The target is an Acidovorax protein containing an antitoxin Xre/MbcA/ParS toxin-binding domain. Its site combines helices and loops, offering aromatic side chains, acidic groups and exposed backbone to the binder, a nanobody.

Target sequence: MNRHSESPENVPTPSHANADTKLDTAVTERTLLQRDLFLRAAEVFGSEGPMWMAKPHDLLNGKSPKEHATNEAGCSKVRQILNSIEYGGVV

Starting nanobody: QVQLVESGGGLVQPGGSLRLSCVASGFTLSAGATNWFRQAPGKEREFVAGVGGARGRTYYADSVKGRFTVSRDDAKNTVYLQMNSLKPEDTGVYYCKRIEVYSGIELWGQGTQVTVSS

This is the structural model for those sequences.
Amino acid sequence: MNRHSESPENVPTPSHANADTKLDTAVTERTLLQRDLFLRAAEVFGSEGPMWMAKPHDLLNGKSPKEHATNEAGCSKVRQILNSIEYGGVV
Amino acid sequence: QVQLVESGGGLVQPGGSLRLSCVASGFTLSAGATNWFRQAPGKEREFVAGVGGARGRTYYADSVKGRFTVSRDDAKNTVYLQMNSLKPEDTGVYYCKRIEVYSGIELWGQGTQVTVSS
Repeated sequence: MNRHSESPENVPTPSHANADTKLDTAVTERTLLQRDLFLRAAEVFGSEGPMWMAKPHDLLNGKSPKEHATNEAGCSKVRQILNSIEYGGVV
Repeated sequence: QVQLVESGGGLVQPGGSLRLSCVASGFTLSAGATNWFRQAPGKEREFVAGVGGARGRTYYADSVKGRFTVSRDDAKNTVYLQMNSLKPEDTGVYYCKRIEVYSGIELWGQGTQVTVSS
């Protein structure tokens, strides 16, 4: 007989058990969306990639790439910018 | 404050070689792509070759592949275009171009003339 005193789900796993699971899932989803962009920024800028992702950009109306890339459309825009920087707009 | 300056152009016979330089000041080239373009009289400016990214990835137009080599010297903040086996159709003004990495503004040099006499 399985019992979940802390979980909204009826599944007996050690990691499923509390209201913080919703917040952790949202943070994890945003982190996964941005992971590819941080890898691309590292390809373009090396060790300066995290700084480029964190600084405000005029092309993003003063948001950083990290702040802008909260959904698929934002990530697509940031990826387009990285490609333009790496290839100078020729691809 | 920021600028790109090309040099090394000149008059050369077919089959000859030239080395162009693009010197950057006010920013560090290794953070993004630097591309060479050329424009012949009466024609649109066309891509020639480029080097980009921290690892220095290179890429070339088909018309120059095997004859031209682009390289970057980070210590001198300079990109080079080595042009070998030059042909009359390589004649034109050669520009280096960079996109400013926070604003997206295109930076162009003033150009350097390459003339391959037939």

Residues are numbered sequentially along each chain, without an antibody scheme. All structures and binding effects here are computed, not measured.

## Mutant 1

Binder Ala33 touches target Glu86 and Tyr87 and shares a backbone hydrogen bond with Ile85; binder Gly104 grazes target Leu59. Do A33G and G104L loosen binding?

No, predicted binding tightens, and this becomes the running best. Gly33 keeps the bond, while Leu104 nestles against target His57, Leu59, Ile81 and Ile85. Either reduced crowding or added hydrophobic contact could help.

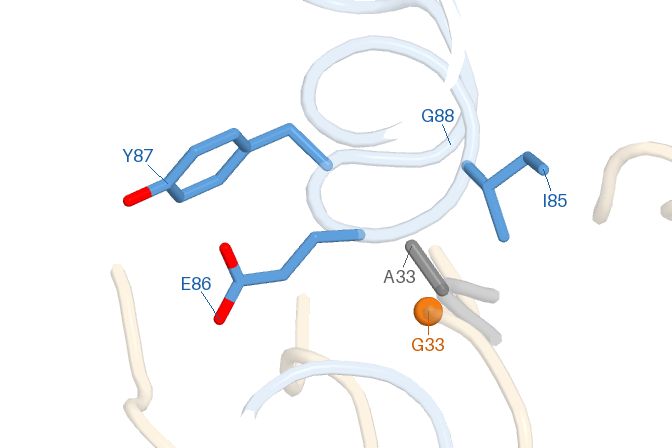
A33G beside target Ile85, Glu86 and Tyr87, with the old side chain gray, the new orange and the target blue. In every panel, a dashed line is a polar contact in that particular model; the text counts only contacts that most of the models share.

## Mutant 2

Binder Gly32 and Gly33 hydrogen-bond to the backbone of target Val44 and Ile85, respectively; binder Gly53 skims the site. Do G32S, G33E and G53Q strengthen binding?

No, predicted binding is far weaker. No reliable pose emerges, perhaps because added side chains obstruct the close backbone approach.

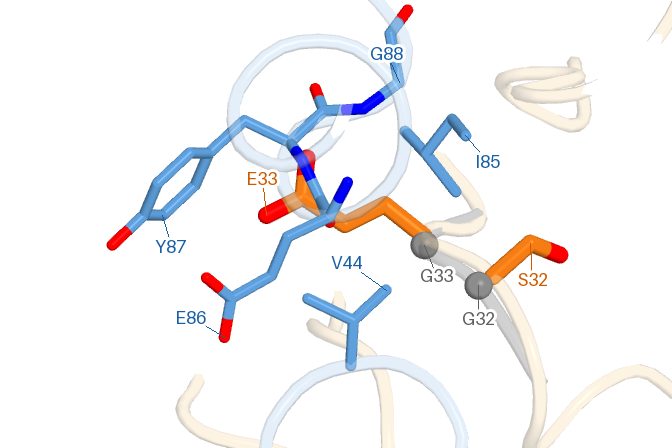
G33E and G32S, overlaid on the earlier pose, near target Val44, Ile85 and Glu86.

## Mutant 3

Binder Gly32 bonds to target Val44, Arg55 forms salt bridges with target Glu43 and Glu86, and Tyr59 lies against target Tyr87. What happens with G32Q, R55S and Y59K?

Predicted affinity falls sharply. Lys59 still meets target Tyr87, but Ser55 disengages and binder positions 32 and 33 lose their backbone bonds, possibly through crowding by glutamine.

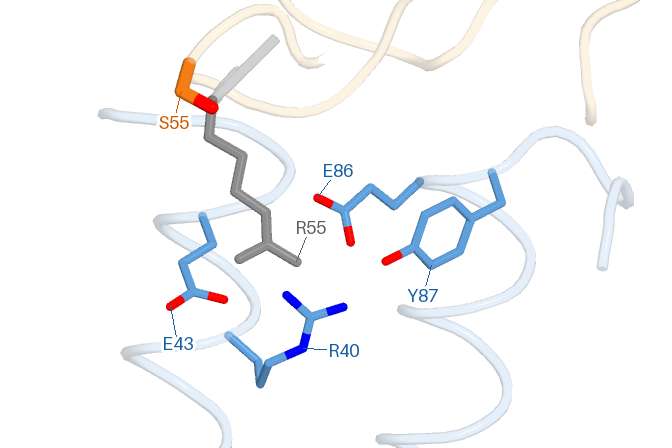
R55S near target Arg40, Glu43 and Glu86.

## Mutant 4

R55Y replaces the binder's salt-bridging arginine, and S103G removes a side chain touching target Asp58. Does this mutant bind less tightly than the running best?

Yes, much less, by prediction. Without a dependable pose, contacts cannot explain why.

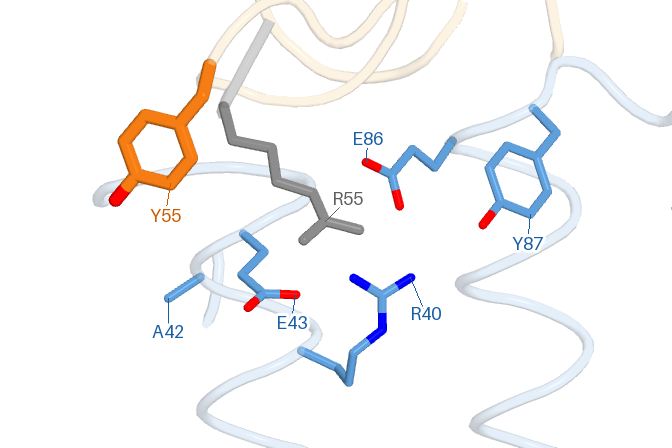
R55Y near target Arg40, Glu43 and Glu86.

## Mutant 5

Binder Asn35 and Arg57 hydrogen-bond to target Tyr87, while Gly52 brushes target Glu86. Do N35G, G52R and R57S improve binding?

No, modelled binding weakens. Arg52 reaches target Glu86 and bonds to Tyr87, apparently too little to compensate as binder positions 35 and 57 let go.

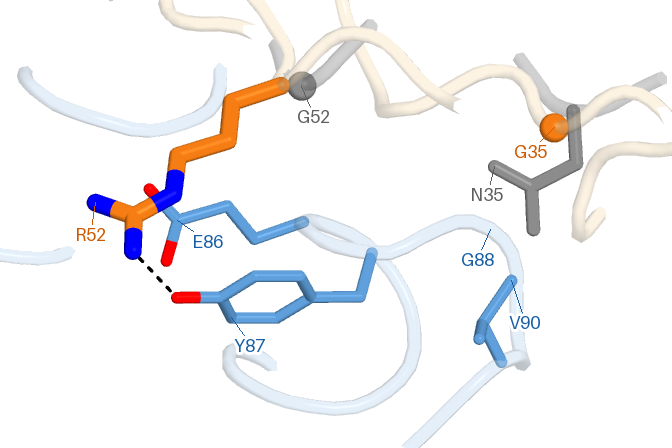
G52R and N35G beside target Glu86, Tyr87 and Gly88.

## Mutant 6

Binder Val51 grazes target Glu86, Arg55 pairs with the target's two glutamates, and Val101 rests on target Phe45, Trp52 and Ile85. How does affinity respond to V51K, R55D and V101L?

Computed affinity drops steeply, and the pose is uncertain. Aspartate might repel the glutamates, or leucine might fit poorly.

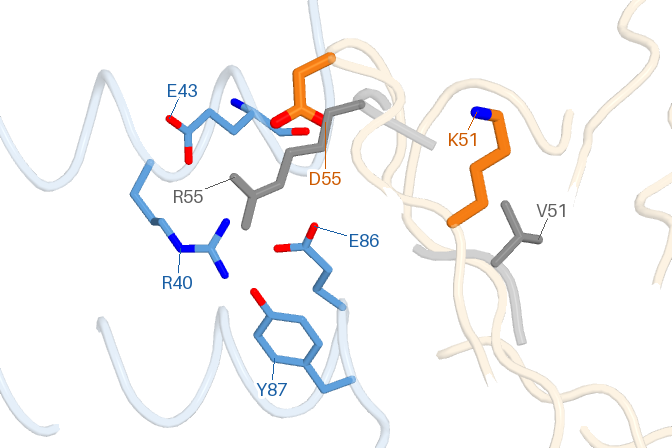
R55D and V51K near target Glu43 and Glu86.

## Mutant 7

A31L, G33E and R55Q alter binder residues that contact target Phe45, Ile85 and the glutamate pair, respectively. Is binding weaker?

Yes, it is predicted to be far weaker, with no trustworthy pose. Both mutants containing G33E fare badly, suggesting that an acid is unwelcome near target Glu86, though neither isolates it.

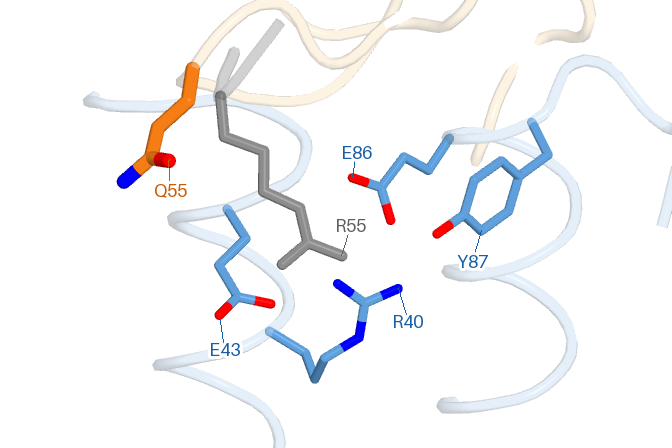
R55Q, overlaid on the earlier pose, near target Glu43 and Glu86.

## Mutant 8

Binder Gly33, Asn35 and Ala54 all hydrogen-bond to target backbone, the alanine at Glu43 and Val44. Do G33I, N35Y and A54L strengthen binding?

No, predicted binding is much poorer. The pose is unresolved, but bulkier residues plausibly hold the chains apart.

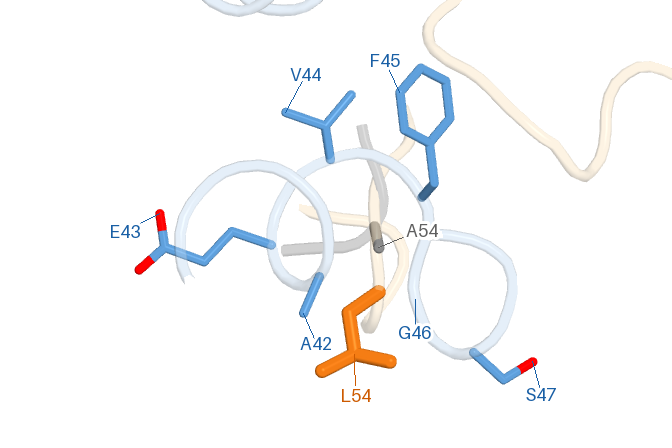
A54L beside target Glu43, Val44 and Phe45.

## Mutant 9

Binder Val101 sits on the hydrophobic patch around target Phe45, and Ser103 meets target Asp58. What do V101L and S103G do to affinity?

Predicted affinity plunges, leaving no clear pose. Leucine may be too long, or glycine may make the CDR3 loop too flexible.

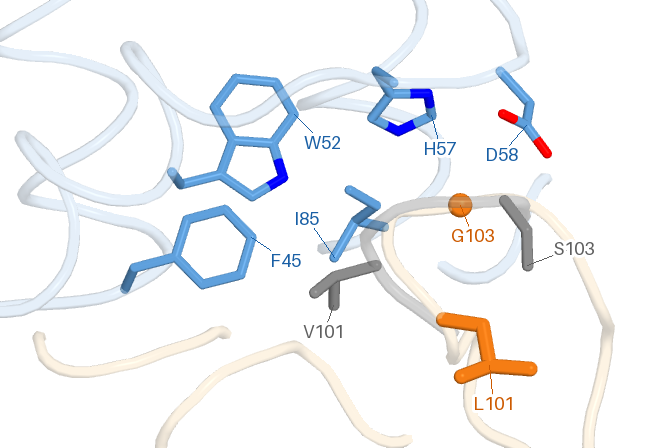
V101L and S103G near target Phe45, Trp52 and Asp58.

## Mutant 10

Binder Tyr59 leans on target Tyr87, and Ser103 on target Asp58. Do Y59R and S103N weaken binding?

Yes, greatly, in the prediction. Arg59 gains a bond to target Tyr87's backbone, but Asn103 scarcely reaches target Asp58. Binder Gly32 also loses its backbone bond, suggesting a wider disturbance.

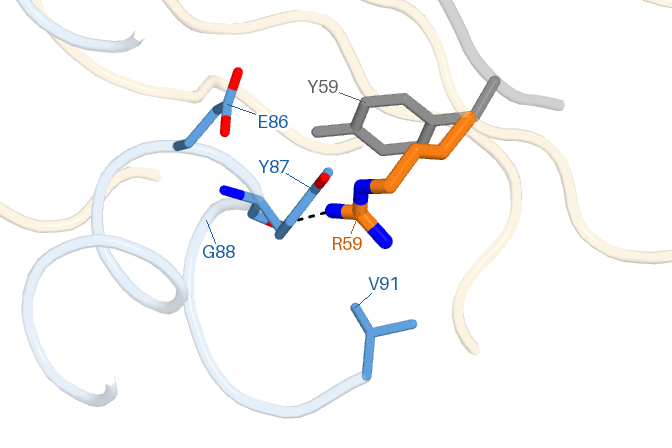
Y59R beside target Glu86, Tyr87 and Gly88.

## Mutant 11

R55S, Y59H and V101P change the binder's partners for the target's glutamates, Tyr87 and hydrophobic patch, respectively. Does binding strengthen?

Yes, predicted binding improves, and all three mutations join the running best. Ser55 retains a backbone bond to target Glu43, and His59 stays against target Tyr87. Pro101 touches target Phe45 and keeps a backbone hydrogen bond to Trp52. Proline may stiffen the loop usefully, though its contribution is not isolated.

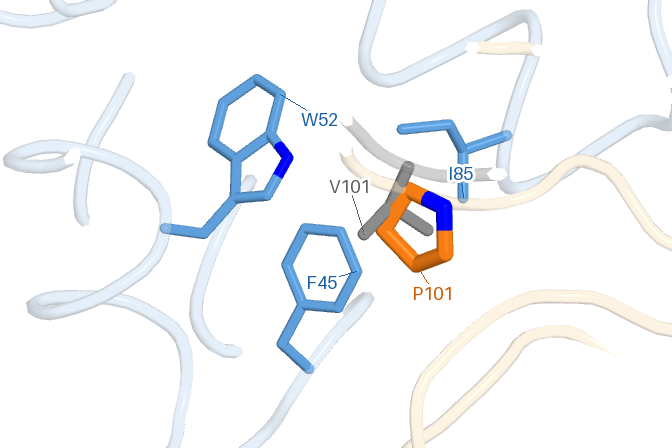
V101P beside target Phe45, Trp52 and Ile85.

## Mutant 12

Binder Gly53 skims target Glu43 and Val44, Pro101 meets target Phe45, and Tyr102 lies against target Trp52, Lys55 and His57. What follows from G53Y, P101V and Y102I?

Modelled affinity falls a long way. Val101 keeps proline's contacts, but Ile102 makes only glancing ones and Tyr53 finds no steady partner. Neighbouring Ala54 loses its backbone bonds, perhaps displaced by the new tyrosine.

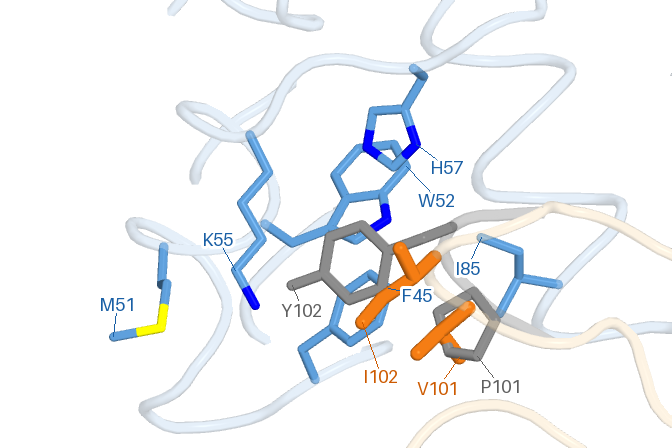
P101V and Y102I near target Phe45, Trp52, Lys55 and His57.

## Mutant 13

Binder Asn35 engages target Glu86 and Tyr87, Ile99 touches target Ile85 and Gly88, and Tyr102 covers target Trp52. Do N35R, I99L and Y102E reduce binding?

Yes, the predicted loss is large. Arg35 bonds to target Tyr87, Leu99 spreads its contacts, and Glu102 forms a salt bridge with target Lys55 but leaves Trp52. Charge pairing may be a poor substitute for aromatic packing.

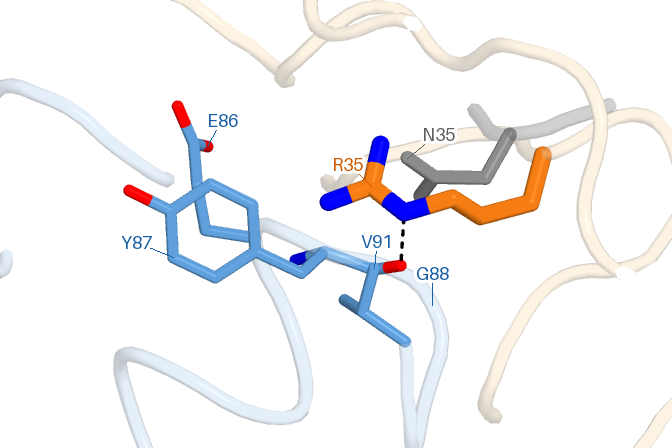
N35R beside target Glu86, Tyr87 and Gly88.

## Mutant 14

H59I and Y102S remove binder rings resting on target Tyr87 and Trp52, respectively. Is binding stronger?

No, it is expected to be much weaker. Ile59 preserves its contact, whereas Ser102 offers only a backbone bond to target His57. Losing the tyrosine ring is again a likely cause.

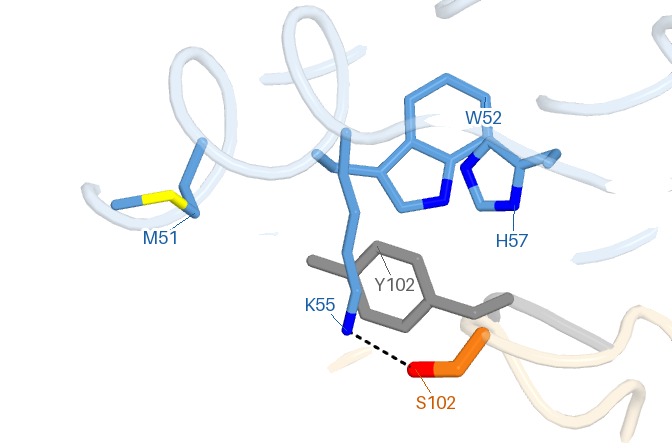
Y102S near target Trp52, Lys55 and His57.

## Mutant 15

Binder His59 meets target Tyr87, Pro101 meets target Phe45, and Leu104 meets target Leu59, Ile81 and Ile85. What happens when H59Y, P101V and L104G restore the starting residues?

Predicted affinity declines sharply. Tyr59 and Val101 remain engaged, but Gly104 gives up leucine's packing and binder Asn35 loses its bond to target Glu86. These losses may matter more in a loop lacking proline.

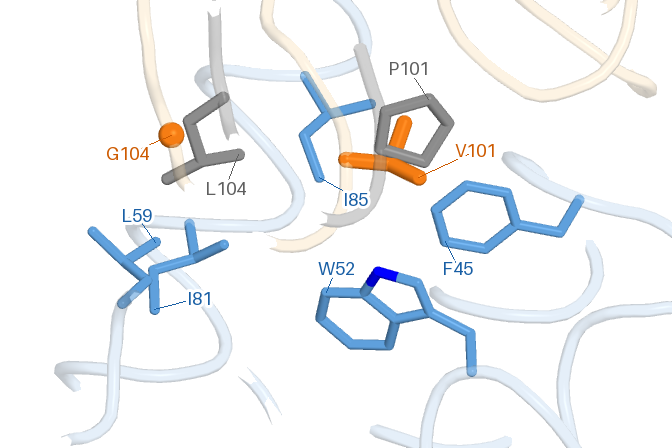
P101V and L104G near target Phe45, Trp52, Leu59 and Ile81.

## Mutant 16

Binder Val51 brushes target Glu86, while Arg57 now forms salt bridges with target Glu43 and Glu86, close to target Arg40. Do V51I and R57F loosen binding?

Yes, computed binding is weaker. Ile51 has no lasting contact and Phe57 hardly reaches target Glu86, so lost charge pairing is the probable cost.

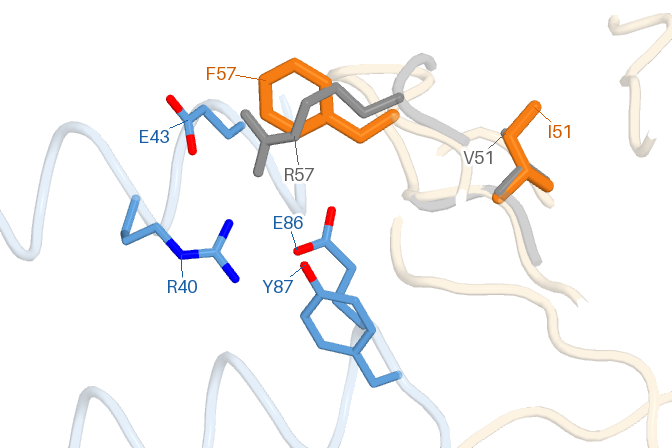
R57F and V51I near target Arg40, Glu43 and Glu86.

## Mutant 17

Binder Ser55 bonds to target Glu43, Ser103 now lacks a steady partner, and Leu104 rests on target Leu59, Ile81 and Ile85. Do S55R, S103T and L104G strengthen binding?

Yes, predicted binding improves, and all three are kept. Although Arg55 and Gly104 make little or no contact, Thr103 settles against target Asp58, to which binder Tyr102 regains a backbone bond. A better-seated CDR3 may outweigh the lost packing.

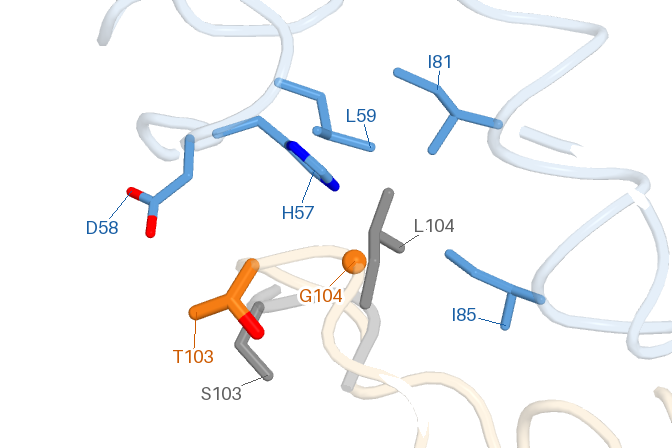
L104G and S103T beside target His57, Asp58 and Leu59.

## What the target wants

Mutant 17 is the overall best, predicted to bind far better than the start. Its net mutations are A33G, Y59H, V101P and S103T.

Final sequence: QVQLVESGGGLVQPGGSLRLSCVASGFTLSAGGTNWFRQAPGKEREFVAGVGGARGRTHYADSVKGRFTVSRDDAKNTVYLQMNSLKPEDTGVYYCKRIEPYTGIELWGQGTQVTVSS

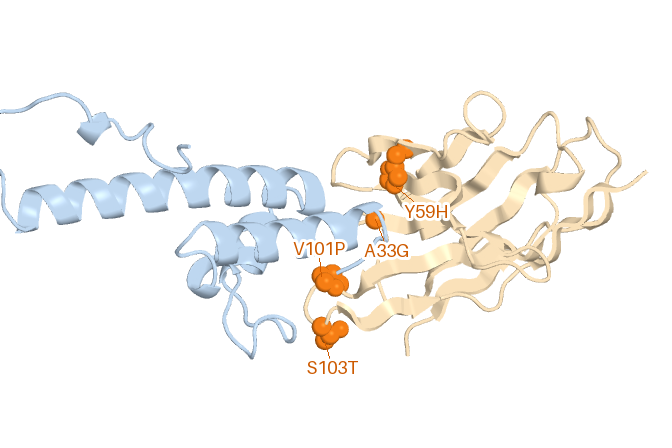
The final complex, with the target pale blue, the binder pale orange and side chains that differ from the start as orange spheres.

Because mutations always come in groups, each positional preference is an inference. The predictions favor small binder residues at 32, 33, 53 and 54, allowing close backbone pairing with target Glu43, Val44 and Ile85. Nearby, they favor Asn35 bonding to target Glu86's backbone, His59 against target Tyr87, and positive Arg57 between the target's glutamates.

In CDR3, they favor compact Pro101 on target Phe45, aromatic Tyr102 on target Trp52 and Lys55, and Thr103 on target Asp58, with Lys97 and Ile99 meeting target Gly88. Neither salt bridges from binder position 55 nor leucine at 104 appears essential. The changes to avoid, by these predictions, are bulk or charge at the small positions, leucine at 101, glycine at 103, and loss of Arg57's charge or Tyr102's ring.